A tryptophan, one helical turn from a phenylalanine, is the landmark of this site on a bacterial YCII-related domain-containing protein. Strands and loops lie alongside their helix, and the binder is a nanobody. Every structure and binding effect described here is a prediction, and nothing has been measured.

Target sequence: MQFMLQYYYDPTTQPAEDSPEAACEFQEWMARAKAMAEAGVSVAGAPLLPPETATTIRKTRGSFTTTDGPFAETKEVLGGFDLIEVADLDAALEWARNVPGDSGTVEVRPVMNLDDLG

Starting nanobody: QVQLVESGGGLVQAGGSLRLSCAASGSTFSSYIKGWYRQAPGKERELVAAIFKSGIIVYADSVKGRFTISRDNAKNTVYLQMNSLKPEDTAVYYCNFGPARRIPPSGLGSAYWGKGTPVTVSS

In silico complex, binder last:
Amino acid sequence: MQFMLQYYYDPTTQPAEDSPEAACEFQEWMARAKAMAEAGVSVAGAPLLPPETATTIRKTRGSFTTTDGPFAETKEVLGGFDLIEVADLDAALEWARNVPGDSGTVEVRPVMNLDDLG
Amino acid sequence: QVQLVESGGGLVQAGGSLRLSCAASGSTFSSYIKGWYRQAPGKERELVAAIFKSGIIVYADSVKGRFTISRDNAKNTVYLQMNSLKPEDTAVYYCNFGPARRIPPSGLGSAYWGKGTPVTVSS
């Protein structure tokens, strides 16, 4: 089964960008990424650039508007994602709990299996 | 878009040295973590060394004391000095520039990777 893991962070509670804590957390994220690959569960994933780099297009009744920034202003912002292949939701949740740091949010969402559309 | 070009790889005898270079062009992000990664045949890509904007450096345990990461900000270039090379260091070496913030680096097969520079260490 495939699950999307979406990683959110609050920009106001992160360790300082240049701190030893941030470097340690980076190393832990890299070790986790290696572990997921070695377990054969990684399908795709990437870190995202900050939300101010986003461009939003909204289509309403055939007309488009284009705005700089994310579609919504939120306290927690999307920082990255993984698409994983695991046996079930419990396996996906275990990977979601295994994230570095002492704060943050992981949304785990099952991906629709198109073979089940019948 | 950021374009990364690795160079300096080659064939070297065990105990020898190589210096890898990574030049970046295109749009750049001021808070990048600049890193070296490697992938040996049949193995997963792994972190070798990274340097943060602040100058904080991290190394994989397997290379600590033998490899040195450095940068030249004026040339937008990062280097990996590899000394006391072992056959286990044989891999394709990649550089990657990431944000300095807390960001999950999962899915290391991203299009942000160059072709890499192969390093072969013969015994």
């Amino acid at each position: 089964m495939q699950f999307m893991l979406q990683y959110y962070y609050d920009p106001t509670t992160q360790p300082a960008e240049d701190s030893p804590e941030a470097a340690c957390e980076f190393q832990e994220w890299m070790a986790r990424a290696k572990a997921m690959a070695e377990a054969g569960v990684s399908v795709a994933g990437a870190p995202l650039l900050p939300p101010e780099t986003a461009t939003t297009i909204r289509k309403t009744r055939g007309s488009f508007t284009t705005t700089d920034g994310p579609f919504a202003e939120t306290k927690e912002v999307l920082g990255g994602f993984d698409l994983i292949e695991v046996a079930d939701l419990d396996a996906a949740l275990e990977w979601a709990r295994n994230v570095p740091g002492d704060s943050g949010t992981v949304e785990v969402r099952p991906v629709m299996n198109l073979d089940d559309l019948g | 878009q950021v374009q990364l070009v690795e160079s300096g790889g080659g064939l070297v005898q065990a105990g020898g040295s190589l210096r890898l270079s990574c030049a970046a062009s295109g749009s750049t992000f001021s808070s990048y973590i600049k890193g070296w990664y490697r992938q040996a045949p049949g193995k997963e890509r792994e972190l070798v060394a990274a340097i943060f904007k602040s100058g904080i450096i991290v190394y994989a345990d397997s290379v600590k004391g033998r490899f040195t990461i450095s940068r030249d900000n004026a040339k937008n270039t990062v280097y990996l000095q590899m000394n006391s090379l072992k056959p286990e260091d044989t891999a394709v070496y990649y550089c990657n520039f990431g944000p300095a913030r807390r960001i999950p680096p999962s899915g290391l097969g991203s299009a942000y990777w160059g072709k890499g520079t192969p390093v072969t260490v013969s015994s």

Numbering runs sequentially along each chain, without an antibody scheme, and all changes are in the nanobody. The starting design, the first running best, has no reliably modelled position on the target.

## Mutant 1: CDR2

Ser54Gly ranks about the same as the start and is not kept. The glycine backbone hydrogen-bonds to target Asp18, but the start offers no dependable contacts for comparison.

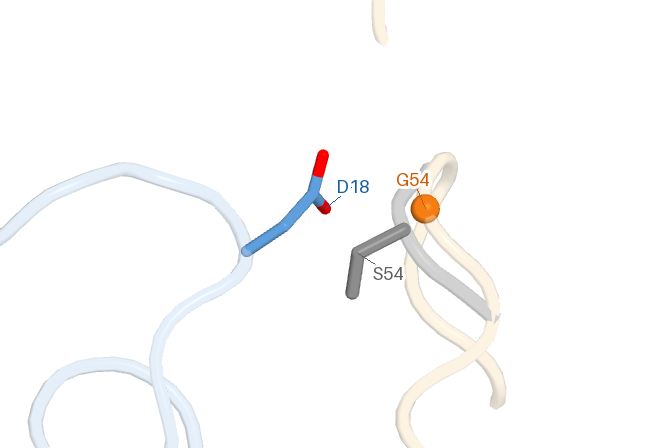
Ser54Gly near Asp18, with the old side chain gray, the new one orange and target residues blue. Throughout, dashed lines are the polar contacts of just the one model drawn; the description keeps to bonds found in a majority of the models.

## Mutant 2: all three CDRs

Phe29Ser + Tyr59Phe + Ile103Leu leaves the ranking essentially unchanged and is set aside. Neither design docks convincingly, so there are no contacts to interpret.

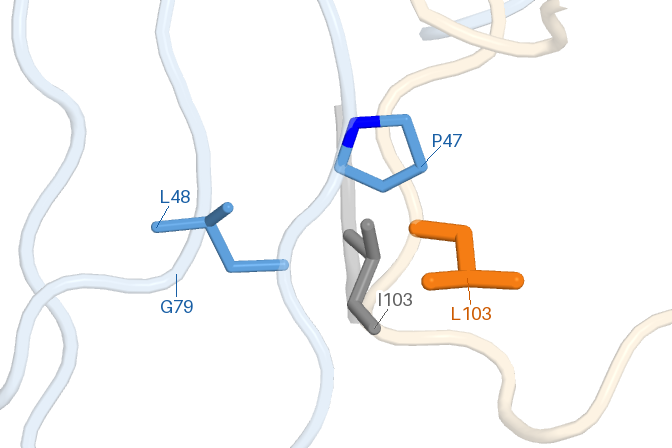
Ile103Leu with target Pro47, Leu48 and Gly79.

## Mutant 3: CDR2 and CDR3

Phe52Leu + Arg102His + Ile103Val is predicted to bind worse than the start, which stays in place. The docking remains uncertain and cannot show which change is responsible.

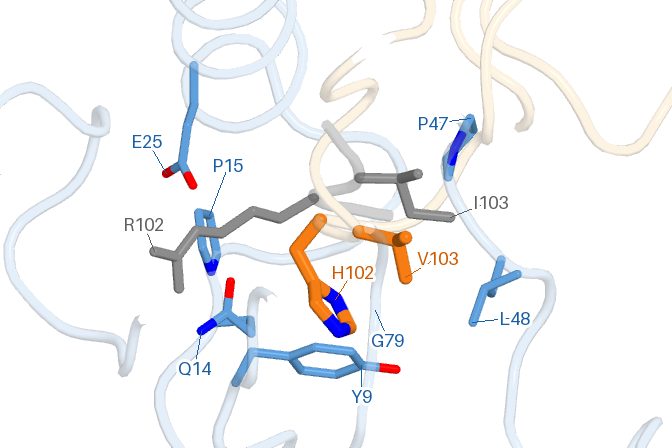
Arg102His + Ile103Val with target Tyr9, Gln14, Pro15 and Pro47.

## Mutant 4: CDR3

Arg101Pro + Ile103Val + Pro104Tyr ranks better and becomes the running best. A defined interface appears: Pro101 rests against target Pro47, Val103 against target Tyr7, Trp29 and Gly79, and Tyr104 against target Phe26, Trp29 and Met30. Nonpolar and aromatic side chains plausibly suit this hydrophobic surface, though no single change can take the credit.

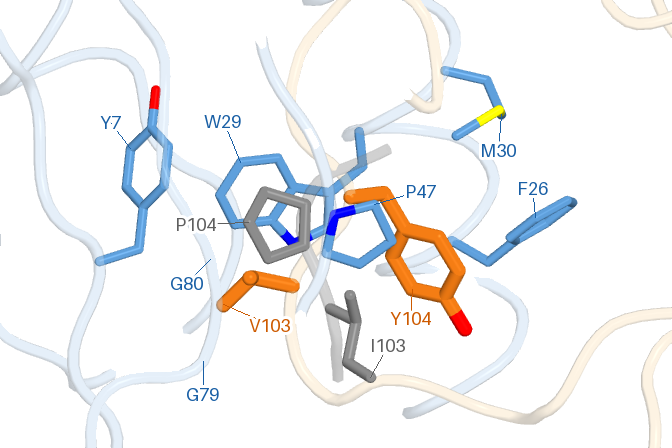
Pro104Tyr + Ile103Val among target Tyr7, Phe26, Trp29 and Met30.

## Mutant 5: CDR3

Ser110Val makes no appreciable difference to the ranking and is dropped. Neither side chain holds a lasting contact with the target. Elsewhere, nanobody Val58 gains contact with target Ala23, without evident benefit.

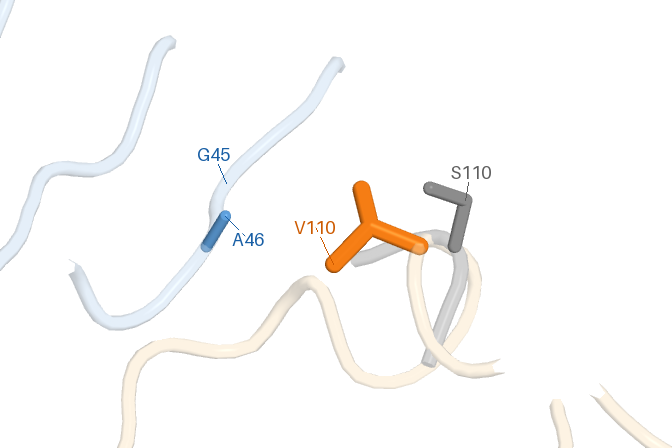
Ser110Val with target Gly45 and Ala46.

## Mutant 6: CDR2

Phe52Pro is predicted to bind far worse and is discarded. Phe52 lies against target Ala23 and Phe26, and with proline the docking becomes unreliable. Losing the aromatic ring is a likely cause, although proline may also distort the backbone.

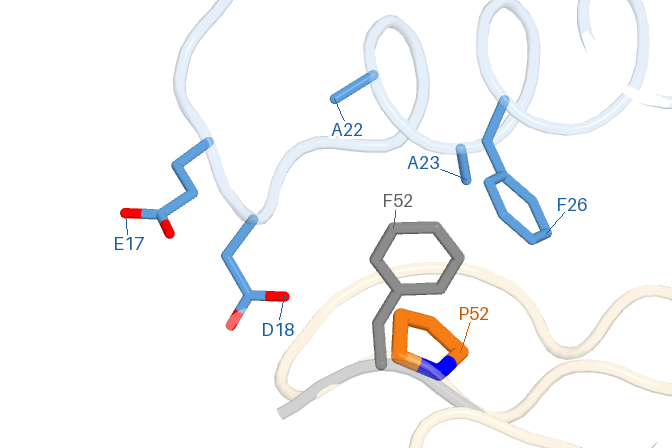
Phe52Pro laid onto the earlier design's pose, with target Ala23 and Phe26.

## Mutant 7: CDR2

Phe52Trp ranks level with the running best, so phenylalanine stays. Tryptophan preserves the contacts with target Ala23 and Phe26 and adds a hydrogen bond to the backbone of target Glu17. A larger aromatic ring seems to fit, but the extra bond brings no clear gain.

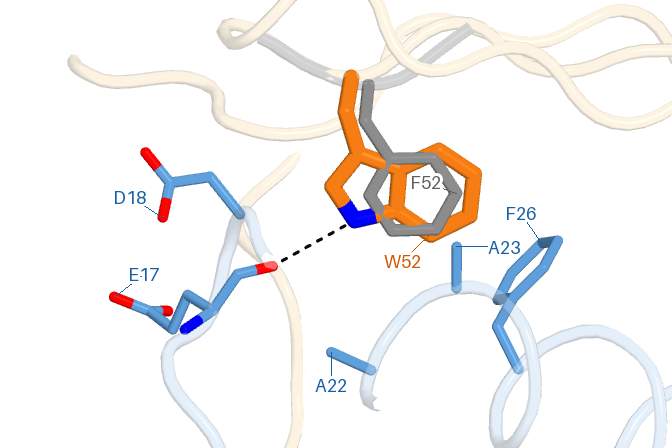
Phe52Trp with target Glu17, Ala23 and Phe26.

## Mutant 8: CDR2

Ser54Gly, now on a docked design, again ranks about the same and is not adopted. Serine touches target Asp18 and hydrogen-bonds to it through both side chain and backbone. Glycine retains only the backbone bond, suggesting that the hydroxyl contributes little.

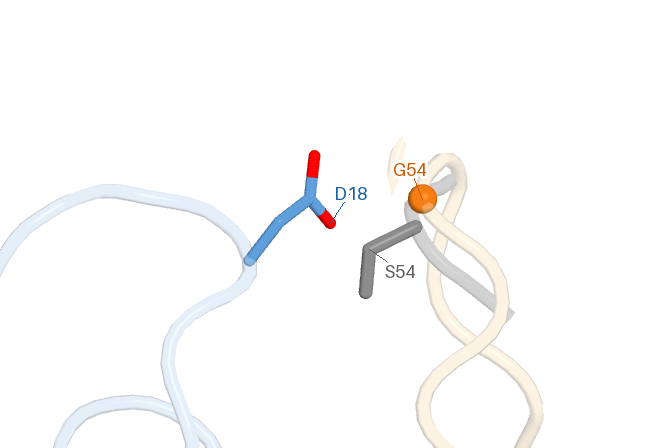
Ser54Gly beside target Asp18.

## Mutant 9: CDR3

Pro105Gly is predicted to bind better and is carried forward. Proline sits against target Tyr7, Gly45, Ala46, Pro47, Gly80 and Phe81, whereas glycine only grazes target Tyr7, Trp29, Met30, Phe81 and Asp82.

Its neighbours adjust: nanobody Val103 gains contact with target Phe26 and a backbone hydrogen bond to target Trp29, and nanobody Pro101 replaces Ala100 against target Glu17. Nanobody Ser54 loses its bonds to target Asp18. Glycine's flexibility may let the loop settle more favorably, outweighing the lost packing.

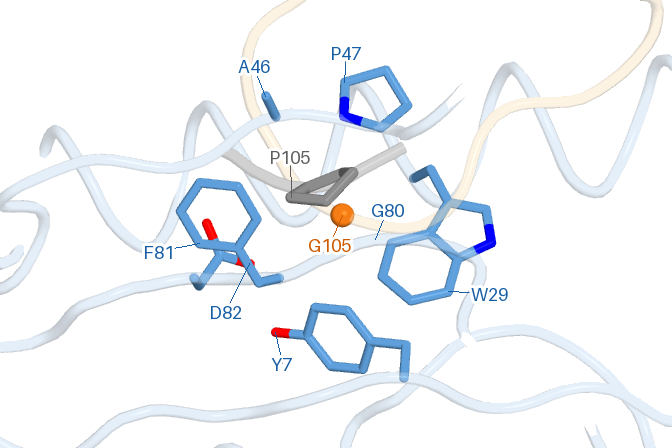
Pro105Gly with target Tyr7, Trp29, Pro47 and Phe81.

## Mutant 10: CDR2

With Phe52Gly the design ranks far worse, and the running best stands. Nothing replaces the ring against target Ala23 and Phe26, and the model no longer places the nanobody with confidence. This again points to a need for the side chain.

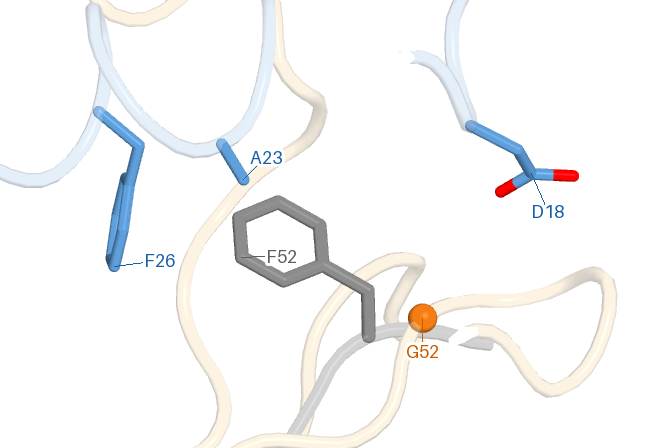
Phe52Gly with target Asp18, Ala23 and Phe26.

## Mutant 11: CDR2 and CDR3

Phe52Gln + Arg102Trp + Ser106Asp is predicted to bind far worse and is rejected. Reliable docking disappears as three sets of contacts are disturbed: Phe52 with target Ala23 and Phe26, Arg102 with target Gln14, Pro15 and Glu17, and Ser106 with target Ala33, Ala46 and Asp82. The new aspartate could repel target Asp82, but losing the aromatic at 52 might be enough alone.

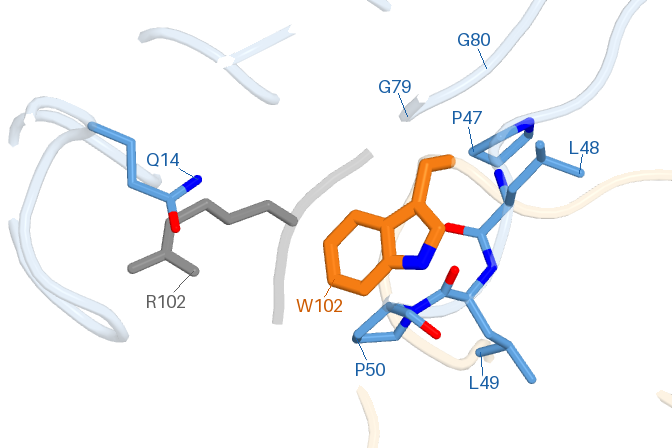
Arg102Trp laid onto the earlier design's pose, with target Gln14, Pro47 and Leu49.

## Mutant 12: CDR1 and CDR2

Tyr32Arg + Val58Ile + Tyr59Arg ranks much like the running best and is not retained. Arg32 turns a packing contact with target Glu17 into a salt bridge, and Ile58 reaches beyond target Ala23 to Phe26 and Gln27. Arg59 keeps the backbone hydrogen bond to target Gln27. However, framework Glu46 loses its salt bridge to target Lys34, and framework Leu47 leaves target Phe26, so gains and losses may cancel.

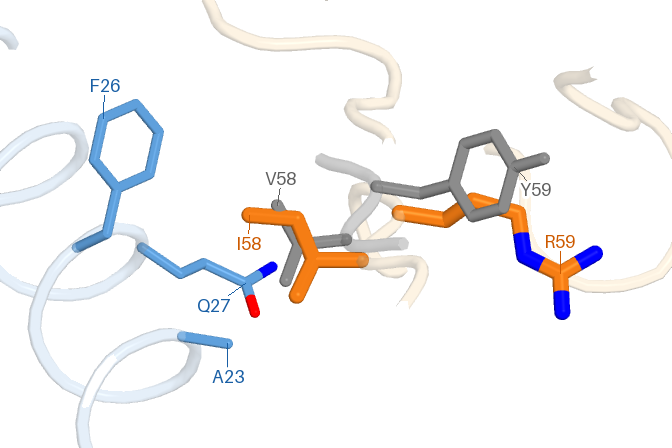
Val58Ile + Tyr59Arg with target Ala23, Phe26 and Gln27.

## Mutant 13: all three CDRs

Tyr32Trp + Ser54Phe + Arg102Lys ranks far worse and goes no further. Trp32 loses the tyrosine's contact with target Glu17, while Phe54 stays against target Asp18. Lys102 touches target Tyr9 and Gln14 but lacks arginine's hydrogen bonds to Gln14 and the Pro15 backbone. Nanobody Val103 also loses its hold on target Phe26 and Trp29. Positive charge alone may be insufficient at 102, though the changes cannot be separated.

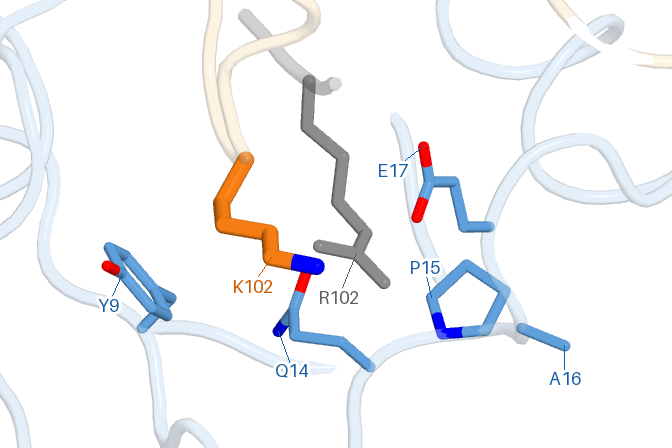
Arg102Lys with target Tyr9, Gln14, Pro15 and Glu17.

## Mutant 14: CDR3

Ser106Asn is predicted to bind far better and takes over as the running best. Asparagine keeps a side-chain hydrogen bond to target Asp82 and lies against target Gly45, giving up serine's contact with target Ala33 and its backbone bonds to target Ala46 and Asp82.

Elsewhere, framework Glu44 meets target Glu38, and nanobody Leu47 and Val58 meet target Gln27. The longer neutral side chain may seat the nanobody better overall, but the local contacts do not explain so large a gain.

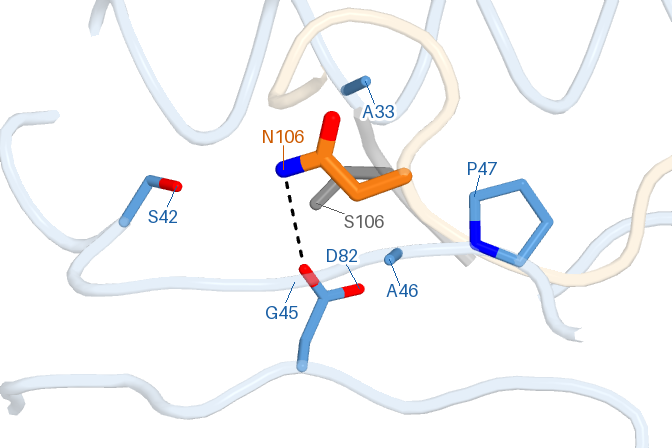
Ser106Asn with target Ala33, Gly45, Ala46 and Asp82.

## Mutant 15: CDR2

Phe52Leu, this time alone, ranks far worse and is discarded. The docking becomes uncertain even though leucine is hydrophobic. The surface formed by target Ala23 and Phe26 appears to need a broad, flat ring.

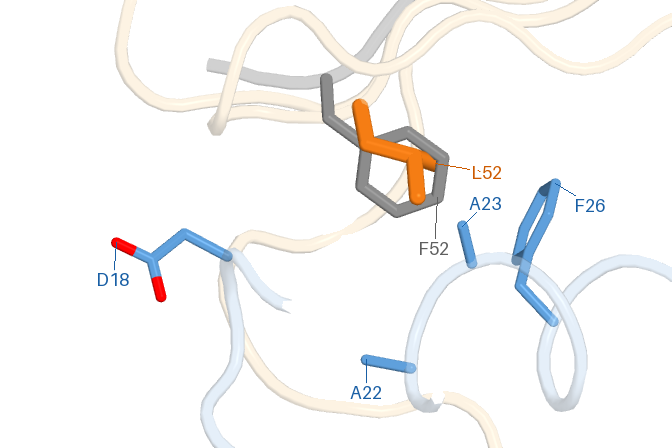
Phe52Leu with target Ala22, Ala23 and Phe26.

## Mutant 16: CDR2 and CDR3

Lys53Tyr + Tyr104Met + Asn106Met is predicted to bind far worse, leaving the running best unchanged. Either residue at 53 merely brushes target Asp18. Met104 still touches target Trp29 but trades tyrosine's contacts with target Tyr9 and Gly79, and its hydrogen bond to target Gln14, for target Phe26 and Pro47. Met106 spreads across target Ser42, Ala44, Gly45 and Asp82, bonding to the last only through its backbone. The two lost side-chain hydrogen bonds may both contribute.

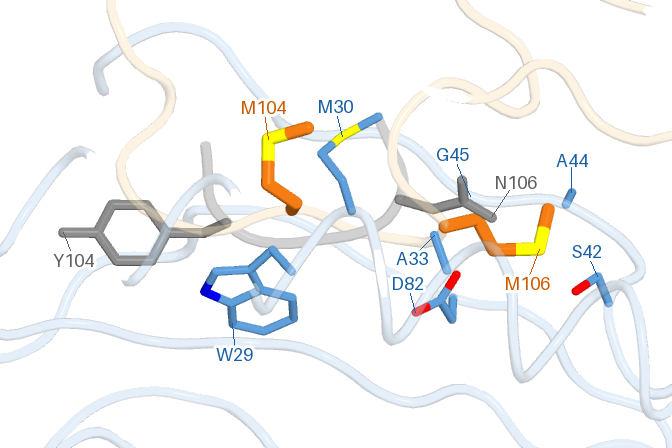
Tyr104Met + Asn106Met with target Trp29, Ser42, Gly45 and Asp82.

## Mutant 17: CDR1

Ile33Val ranks about the same, and isoleucine is kept. Both branched side chains touch target Phe26, so the extra carbon seems dispensable.

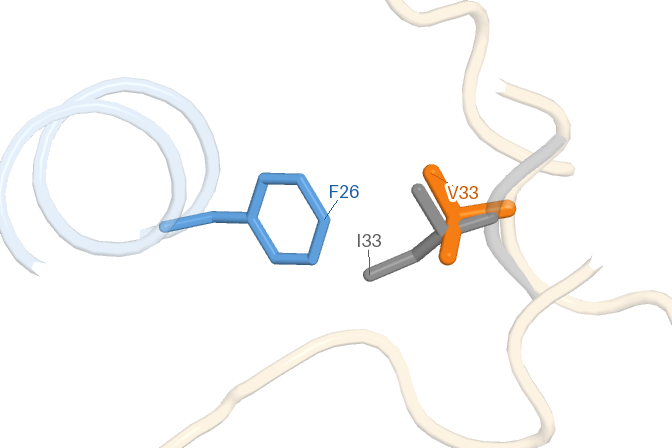
Ile33Val beside target Phe26.

## Mutant 18: CDR2 and CDR3

Ser54Gly + Arg102Gly + Val103Ile ranks far worse and is not carried forward. Ile103 reproduces valine's contacts with target Phe26, Trp29 and Pro47, and Gly54 bonds to target Asp18 through its backbone. Gly102 scarcely reaches target Gln14 and loses arginine's contacts with target Pro15 and Glu17. Since Ser54Gly was neutral on earlier designs, the missing arginine is the likeliest cause, though it is not tested alone.

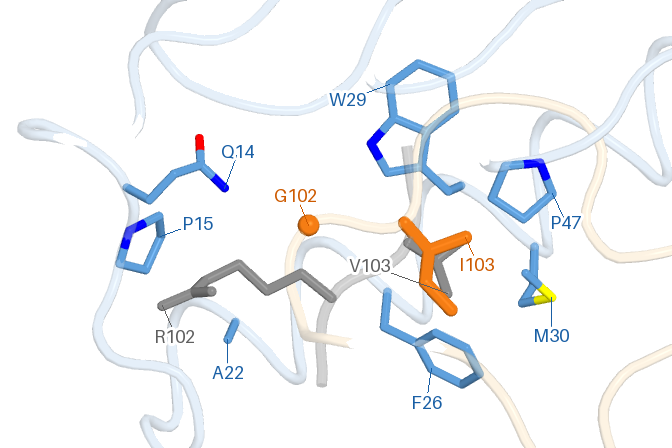
Val103Ile + Arg102Gly with target Gln14, Pro15, Phe26 and Trp29.

## What the target wants

The best design is mutant 14, carrying Arg101Pro + Ile103Val + Pro104Tyr + Pro105Gly + Asn106 in place of Ser106. It ranks far better than the start, and its interface is modelled with confidence.

Final nanobody: QVQLVESGGGLVQAGGSLRLSCAASGSTFSSYIKGWYRQAPGKERELVAAIFKSGIIVYADSVKGRFTISRDNAKNTVYLQMNSLKPEDTAVYYCNFGPAPRVYGNGLGSAYWGKGTPVTVSS

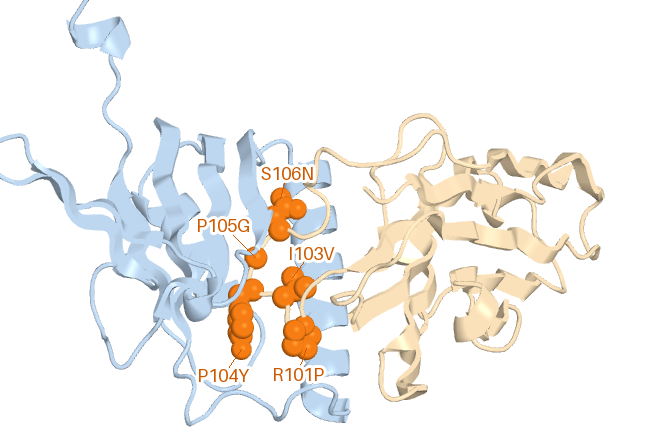
The final complex, with the target pale blue, the nanobody pale orange and side chains that differ from the start as orange spheres.

The predictions favor hydrophobic cover for the target's Phe26 and Trp29 helix. The clearest requirement is an aromatic at nanobody position 52, either phenylalanine or tryptophan, against target Ala23 and Phe26. Nanobody Ile33, Leu47 and Val103 also surround target Phe26, while Tyr104 lies against target Trp29 and hydrogen-bonds to target Gln14.

In CDR3, single changes support flexible glycine at 105 and asparagine at 106, a neutral partner for target Asp82. Pro101, Val103 and Tyr104 are supported as a group. Arg102, facing the target loop from Gln14 to Glu17, looks worth keeping, although it is only ever replaced alongside other changes.

Positions 33, 54 and 110 tolerate the single changes tried. The predictions argue against nonaromatic residues at 52 and, less firmly, against removing the hydrogen-bonding side chains at 102, 104 and 106.